# Designing a minibinder against a thioesterase domain-containing protein

The target is a thioesterase domain-containing protein from Pseudomonadota.

Target sequence, possibly a single domain of the protein: MGYQVEEIGYGTARMRMPVDEQHLRPGGTVAGPALRGLADATMYAVVLGMVGPVELAVTTNLTCNFLRRPSMVDIVAEGRILKLGKRLAVGEVSLYSEGDPEPAAHVTATYSIPPESTE

Starting binder sequence: SEEMMQEIALQVNKLQIRQEAGEYREKGGDEEKEKFLRDFLRWVVKNYPDSKKMIRELRELAKKLL

Folding the sequences together gives this model.
Amino acid sequence: MGYQVEEIGYGTARMRMPVDEQHLRPGGTVAGPALRGLADATMYAVVLGMVGPVELAVTTNLTCNFLRRPSMVDIVAEGRILKLGKRLAVGEVSLYSEGDPEPAAHVTATYSIPPESTE
Amino acid sequence: SEEMMQEIALQVNKLQIRQEAGEYREKGGDEEKEKFLRDFLRWVVKNYPDSKKMIRELRELAKKLL
């Protein structure tokens, strides 16, 4: 899936899903699974930027609210941390059709952070 | 999926190594930058031992940042 990480900040990430990925598979679903996948990837990037390289941060909960139909353009995702603990990260992602200030979807997600190997 | 997570990790690692190397340029510490880049690559090999793409691309990027 050509997801692109555009920015990593303190507790934030911006990602892009190019529109060409959505058109490579005629008849494929582009809205639901692709948006969910982009949000998942965005939260993973947020967590990696905050806690460093963790191999297996896994989503334990993800709720996606579809607010409007995305346009046939790149989708930009803006993720941010809401709560970061030792073993748990909670965050949100807003997904936009490029050029539209109104989000197409909003996601809340919880990730478990595996314990780091003790040395 | 694991492939997606590895690809995202590669892109995050690239952004992080660029940002950190840029900080050393302001300090003028080429020796510290080189040490940072070598330590980062050792860490990459330790944590992603089966990802030849990750190791190759980050080595290539580190060479460009020197």
């Amino acid at each position: 899936m050509g997801y692109q990480v555009e920015e990593i900040g303190y507790g934030t990430a911006r990602m892009r899903m190019p529109v060409d990925e959505q058109h490579l598979r005629p008849g494929g679903t582009v809205a639901g699974p692709a948006l969910r996948g982009l949000a998942d990837a965005t939260m993973y990037a947020v967590v990696l930027g905050m806690v460093g390289p963790v191999e297996l941060a896994v989503t334990t909960n993800l709720t996606c609210n579809f607010l409007r139909r995305p346009s046939m353009v790149d989708i930009v995702a803006e993720g941010r941390i809401l709560k970061l603990g030792k073993r748990l990260a909670v965050g949100e992602v807003s997904l936009y059709s490029e050029g539209d200030p109104e989000p197409a979807a909003h996601v809340t997600a919880t990730y478990s952070i595996p314990p780091e190997s003790t040395e | 999926s694991e492939e997606m997570m590895q690809e995202i990790a590669l892109q995050v690692n690239k952004l992080q190594i660029r940002q950190e190397a840029g900080e050393y340029r302001e300090k003028g510490g080429d020796e510290e930058k080189e040490k940072f880049l070598r330590d980062f690559l050792r860490w990459v090999v330790k944590n992603y031992p089966d990802s030849k793409k990750m190791i190759r691309e980050l080595r290539e990027l580190a060479k460009k940042l020197l």

All structures and binding outcomes here are computational predictions, and none comes from an assay.

## Q11V

Problem: What happens when Gln11, in the binder's first helix, becomes valine?

Solution: The variant greatly underperforms the starting design in silico and is dropped. Gln11 hydrogen-bonds to the backbone of target Tyr3 and Val5 and rests against Gln4 and Val5. Valine's short, nonpolar side chain cannot form those bonds, which may explain why the variant has no reliably predicted position on the target.

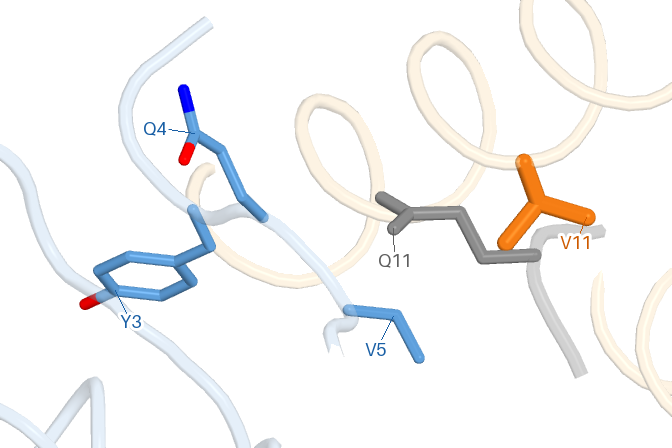
Q11V near target Tyr3, Gln4 and Val5, with the old side chain in gray, the new one in orange and target residues in blue. In every panel, a dashed line is a polar contact in that particular model; some don't hold up in repeat predictions, and the text doesn't count them.

## A9D

Problem: How does a negatively charged aspartate fare in place of binder Ala9, in the first helix?

Solution: A9D is predicted to impair binding, so the starting design remains the current lead. Ala9 only grazes target Tyr44 and Leu48. The variant cannot be placed with confidence, but a charge beside these largely nonpolar residues is plausibly costly.

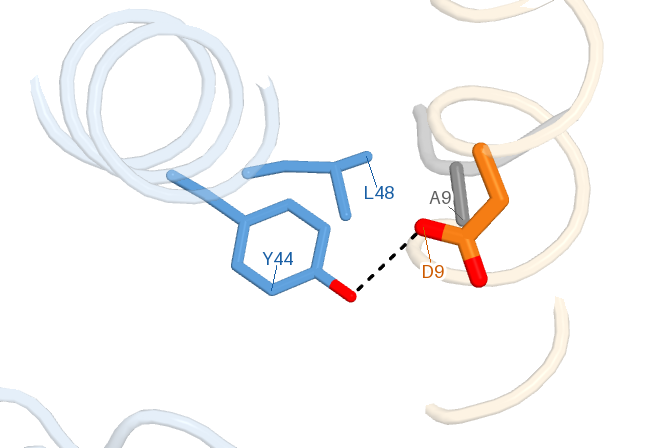
A9D beside target Tyr44 and Leu48.

## N47Y

Problem: Binder Asn47, in the second helix, becomes tyrosine. What does the ring change?

Solution: The mutation is predicted to be harmless but brings no clear gain, and Asn47 stays. Asparagine brushes target Glu55, whereas tyrosine lies against Pro53. Meanwhile, binder Ile8 loses its contact with target Ala45, so gain and loss may cancel.

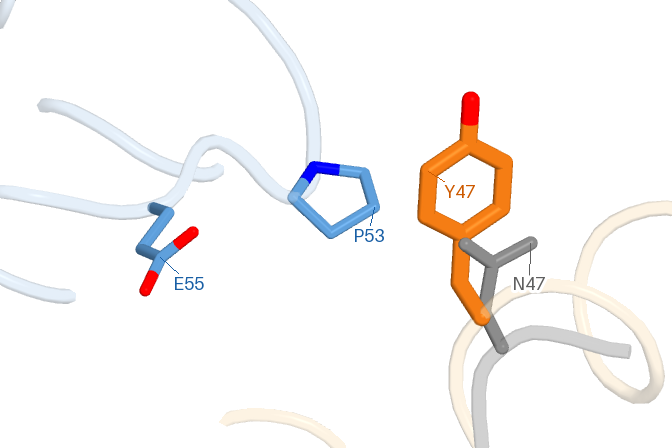
N47Y with target Pro53 and Glu55.

## Q11M and L15K

Problem: What follows when the binder's first helix takes methionine at position 11 and lysine at 15?

Solution: The modelled interaction gets weaker, and neither mutation is kept. In the current lead, Gln11 bonds to the target backbone and Leu15 lies along target Val5, Glu6 and Glu7. No dependable arrangement emerges for the variant. Methionine, like valine, lacks glutamine's amide, making it a suspect, but this pair cannot separate the two effects.

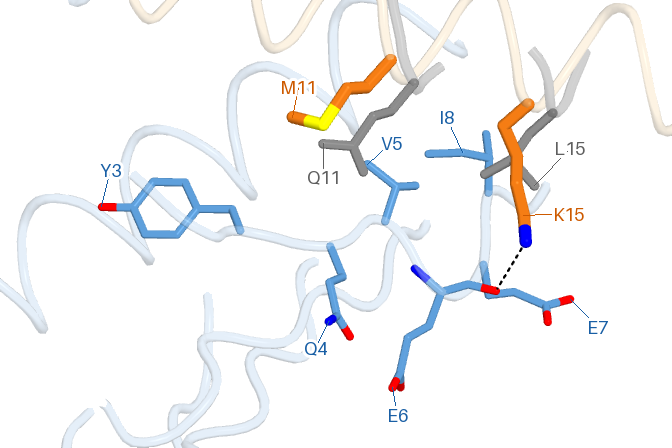
Q11M and L15K along target residues Tyr3 to Ile8.

## A9F

Problem: How does a large aromatic side chain do at binder position 9?

Solution: A9F underperforms in silico, and alanine stays. A ring might seem suited to target Tyr44 and Leu48, which alanine scarcely reaches, yet the variant's placement is uncertain. Since aspartate is also unfavorable, the limit may be space as much as polarity.

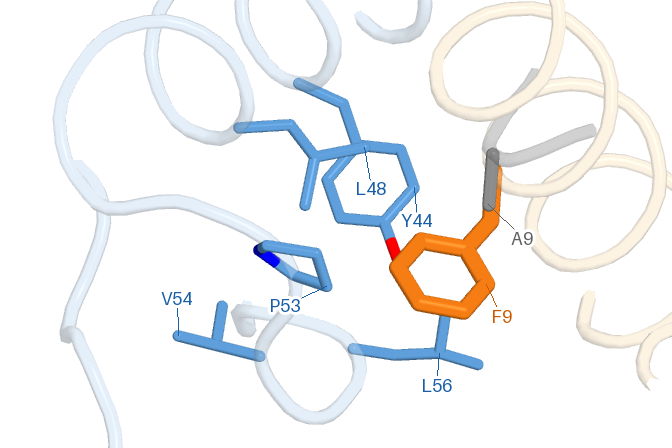
A9F among target Tyr44, Leu48, Pro53, Val54 and Leu56.

## W43R

Problem: What is the effect of exchanging binder Trp43, in the second helix, for arginine?

Solution: W43R is predicted to improve binding greatly, and this variant becomes the current lead. Tryptophan simply leans on target Pro53. Arginine keeps that contact, hydrogen-bonds to the backbone of Val51 and forms a salt bridge with Glu116. Its long stem and charged tip appear to suit loops that offer both nonpolar surface and polar partners.

The first helix gains too: binder Met4 meets target Met1, binder Ala9 meets target Tyr44, and binder Gln16 bonds to the backbone of target Gly49.

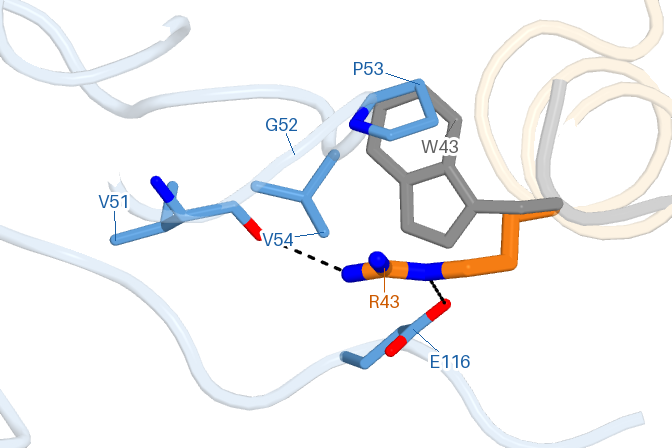
W43R near target Val51, Pro53 and Glu116, with the old binder laid onto the new pose.

## N13F

Problem: Binder Asn13, in the first helix, becomes phenylalanine. How does the design respond?

Solution: The variant outperforms the current lead in silico and replaces it. Asparagine hardly reaches target Leu48 and Pro53, while phenylalanine settles against both, probably covering a hydrophobic patch. Elsewhere, binder Ile8 gains contact with target Met15, and binder Gln16 loses its packing against target Gly49.

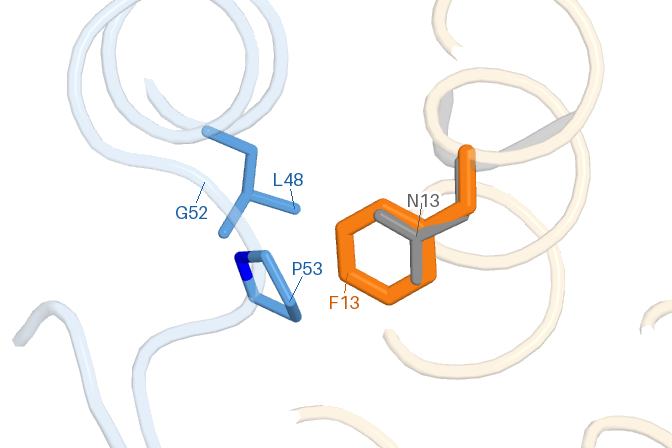
N13F beside target Leu48, Gly52 and Pro53.

## R43F

Problem: What does phenylalanine do in place of binder Arg43?

Solution: The modelled interaction gets much weaker, so Arg43 stays. The ring only skims target Pro53 and Val54, and both the Val51 hydrogen bond and the Glu116 salt bridge vanish. Nearby, binder Lys46 and Asn47 lose hydrogen bonds to target Ser117 and Glu116, respectively, and binder Tyr48 loses its packing against target Val54, although Asn47 gains contact with Pro53. With tryptophan and phenylalanine both well behind, arginine's polar bonds seem to matter most here.

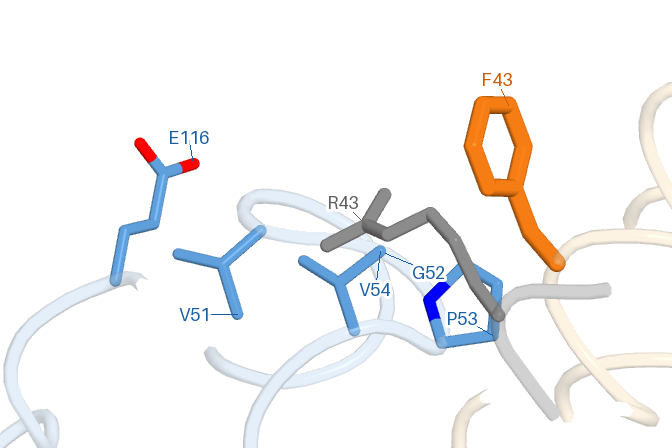
R43F with target Val51, Pro53, Val54 and Glu116.

## A9L

Problem: How does leucine, nonpolar but more flexible than a ring, fare at binder position 9?

Solution: A9L is predicted to be very harmful and is discarded. Alanine lightly touches target Tyr44 and Leu48, and leucine manages only a glancing contact with Leu48. Binder Ile8 also loses target Tyr44, while binder Val12 and Leu15 lose target Val5. Extra bulk may keep the helix from seating closely, which would fit all three replacements of Ala9.

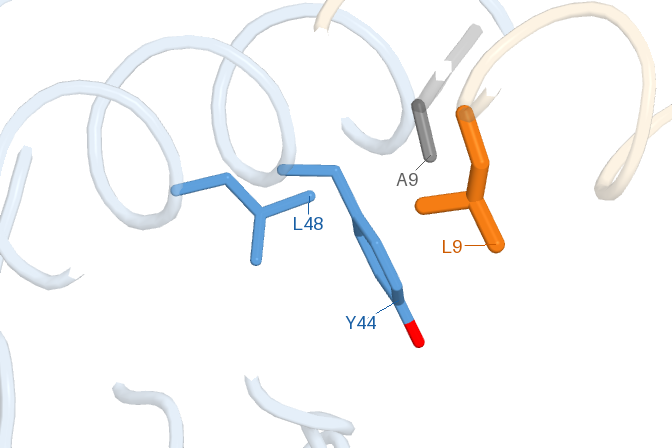
A9L next to target Tyr44 and Leu48.

## Y48T

Problem: Tyr48 sits in a binder loop just after the second helix. What if it becomes threonine?

Solution: Y48T is predicted to impair binding, and tyrosine is retained. Tyr48 hydrogen-bonds to target Tyr44 and the Val54 backbone, and presses against Pro53 and Val54. Threonine, probably too short, makes no lasting contact with the target. A contact gained between binder Leu15 and target Glu7 does not appear to compensate.

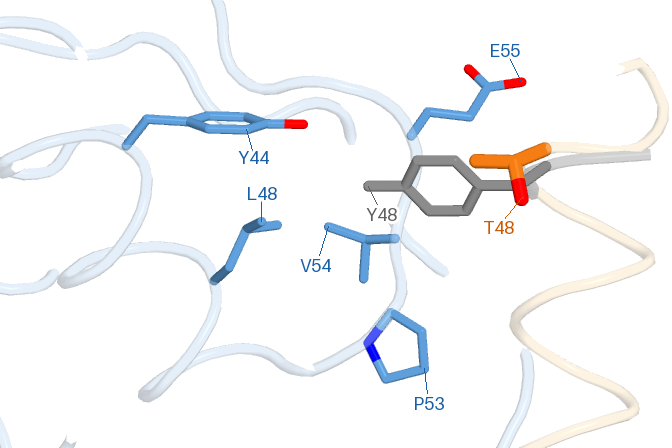
Y48T near target Tyr44, Pro53 and Val54.

## L15K and Y24L

Problem: What happens when L15K is paired with Y24L, farther along the binder's first helix?

Solution: Together the mutations are predicted to be helpful, and both enter the current lead. Leu15 now touches only target Val5, whereas lysine stretches along Val5, Glu6, Glu7 and Ile8 and hydrogen-bonds to the Glu6 backbone. Binder position 24 has no persistent target contact before or after, and binder Met4 loses target Met1. A long, positive side chain beside an acidic strand is a plausible source of the gain, but no variant tests either mutation alone.

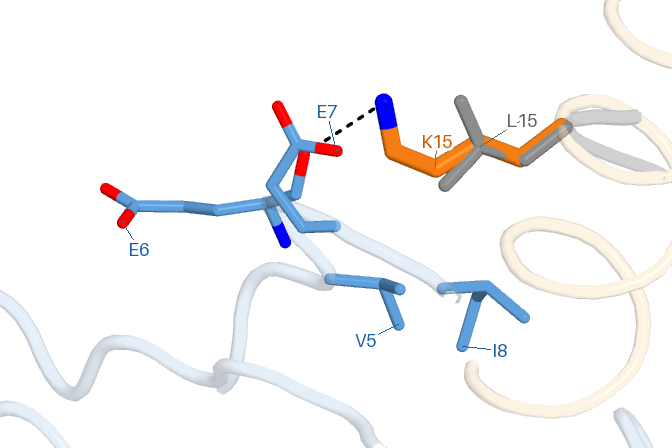
L15K along target Val5, Glu6, Glu7 and Ile8.

## M4S and Q19A

Problem: Binder Met4 and Gln19, both in the first helix, become serine and alanine. What results?

Solution: The variant underperforms by a wide margin in silico and is set aside. Met4 rests on target Tyr3, and Gln19 hydrogen-bonds to the backbone of target Ile8, but neither shorter replacement holds a contact. The binder shifts, losing the contact of Lys15 with target Ile8, the salt bridge from Arg43 to target Glu116 and the bond from Lys46 to target Ser117. Either original residue, or both, may help hold the binder in position.

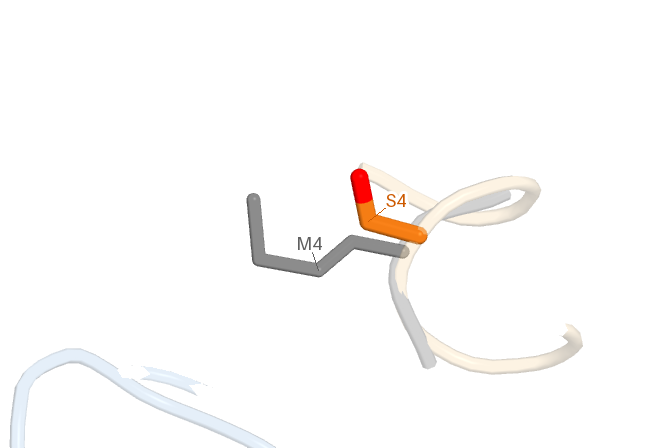
M4S, with the old binder laid onto the new pose and no target residue near enough to draw.

## M5Y and V12F

Problem: How do aromatic rings fare at positions 5 and 12 of the binder's first helix?

Solution: The pair is predicted to impair binding severely and is not kept. Tyr5 preserves methionine's contact with target Tyr44 and adds packing and a hydrogen bond to Asp40. Phe12 keeps valine's contacts with target Ile8, Ala45 and Leu48 but trades Val5 for Gly49.

Binder Gln16 loses its backbone bonds to target Leu48 and Gly49, and binder Gln19 now only rests against target Ile8. Binder Met4 regains target Met1, but binder Glu2 approaches the like-charged target Glu55. The added bulk may disturb the helix's fit, though neither mutation can be singled out.

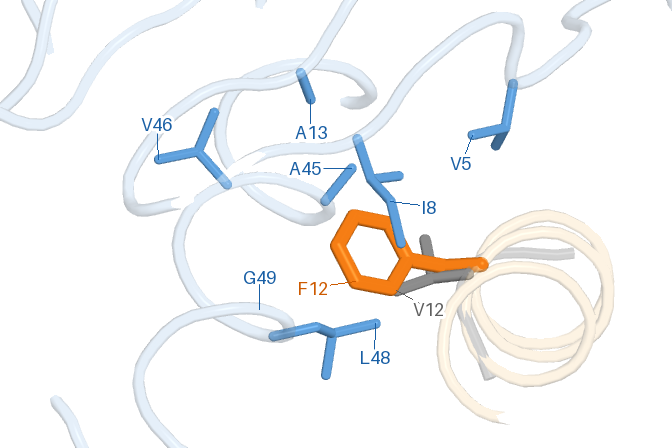
V12F among target Val5, Ile8, Ala45, Leu48 and Gly49.

## Q16I

Problem: What comes of replacing binder Gln16, in the first helix, with isoleucine?

Solution: The modelled interaction gets stronger, making this variant the current lead. Glutamine hydrogen-bonds to the backbone of target Leu48 and Gly49, while isoleucine makes only faint contact with them. The contacts do not explain the gain.

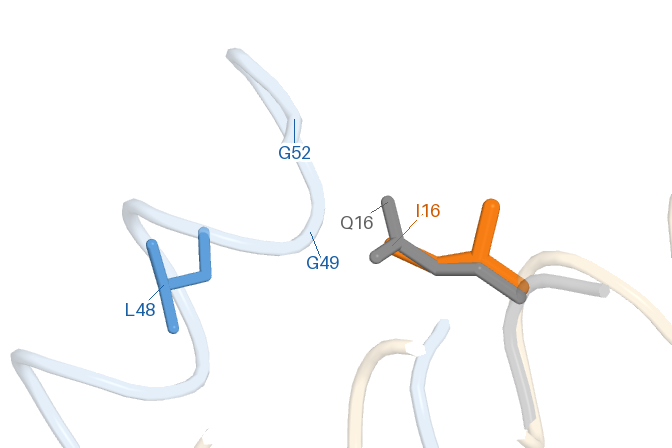
Q16I beside target Leu48, Gly49 and Gly52.

## I8V

Problem: Binder Ile8, in the first helix, becomes valine. What difference does one carbon fewer make?

Solution: Predicted binding is about the same, and the current lead keeps isoleucine. It contacts target Met15, Ala41 and Tyr44, whereas valine contacts Tyr3 and Met15. This nonpolar region seems to accept either branched side chain.

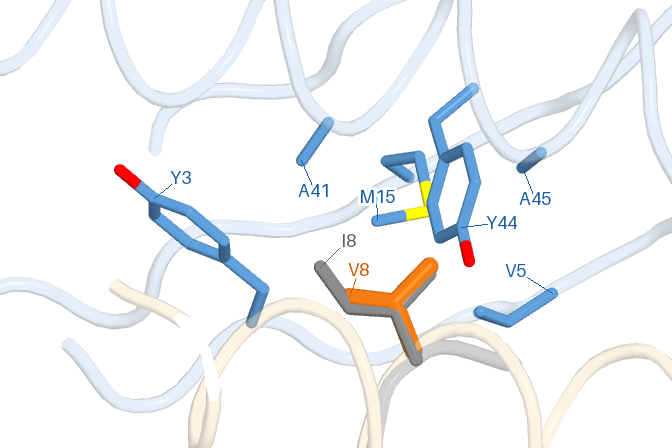
I8V with target Tyr3, Met15, Ala41 and Tyr44.

## R42N

Problem: What happens when binder Arg42, in the second helix, becomes a neutral asparagine?

Solution: The variant roughly matches the current lead in silico and is not adopted. Neither side chain keeps a stable contact with the target, which probably explains the lack of effect.

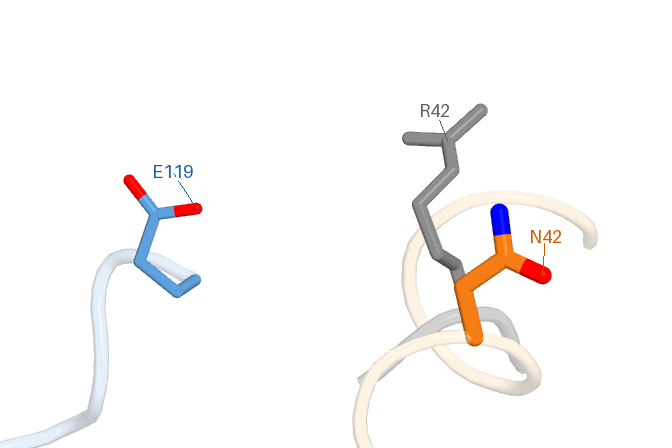
R42N with target Glu119.

## M5T and F40W

Problem: How does the binder fare with M5T in its first helix and F40W in its second?

Solution: The combination is predicted to be harmful, so the current lead stands. Thr5 still meets target Tyr44 and Trp40 still meets target Pro53, but binder Ala9 loses its contact with Tyr44. A subtly poorer fit is possible, though the contacts cannot say which mutation is responsible.

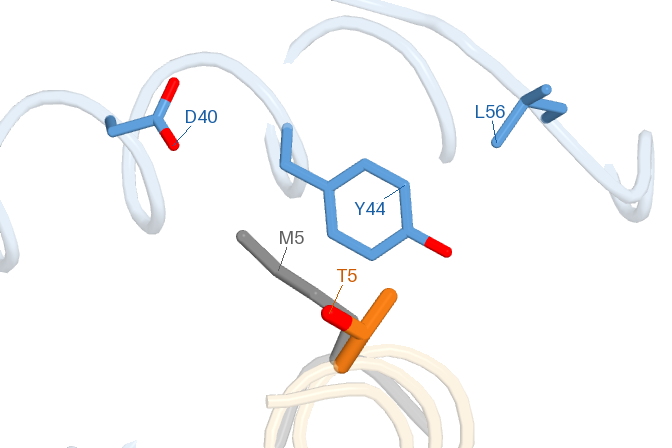
M5T near target Asp40, Tyr44 and Leu56.

## The final design

The best design overall carries N13F, L15K, Q16I, Y24L and W43R, and it far outperforms the starting design in silico.

Final sequence: SEEMMQEIALQVFKKIIRQEAGELREKGGDEEKEKFLRDFLRRVVKNYPDSKKMIRELRELAKKLL

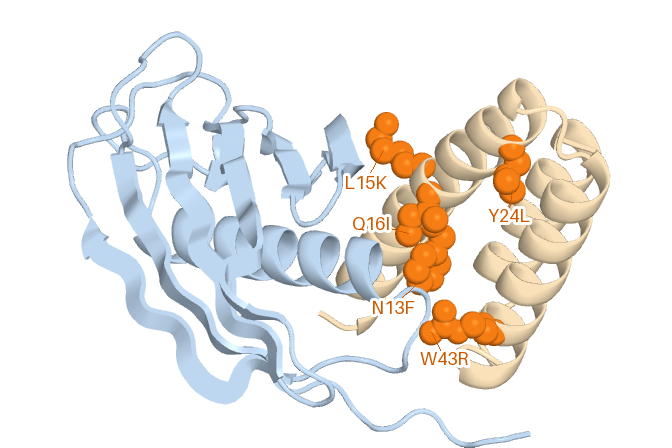
The whole final complex, with the target in pale blue, the binder in pale orange and side chains that differ from the start as orange spheres.

## What this target wants from a binder

Along the target's stretch from Tyr3 to Ile8, the predictions favor long polar side chains that bond to the backbone: binder Gln11, Lys15 and Gln19. Of these, only position 11 is tested alone.

Against the target's helix and nearby nonpolar residues, they favor a hydrophobic face of binder Met4, Met5, isoleucine or valine at 8, a small Ala9, Val12 and an aromatic Phe13. Isoleucine is preferred to glutamine at 16, for unclear reasons.

Around target Pro53, they favor packing by binder Phe40, Val44 and Tyr48, together with an arginine at 43 that reaches both target Glu116 and the Val51 backbone. Binder Lys46, Asn47 and Tyr48 add hydrogen bonds.

The predictions argue against enlarging binder Ala9, making Gln11 nonpolar, placing an aromatic ring at 43 or shortening Tyr48. They also disfavor shrinking positions 4 and 19 together, putting rings at both 5 and 12, and combining M5T with F40W.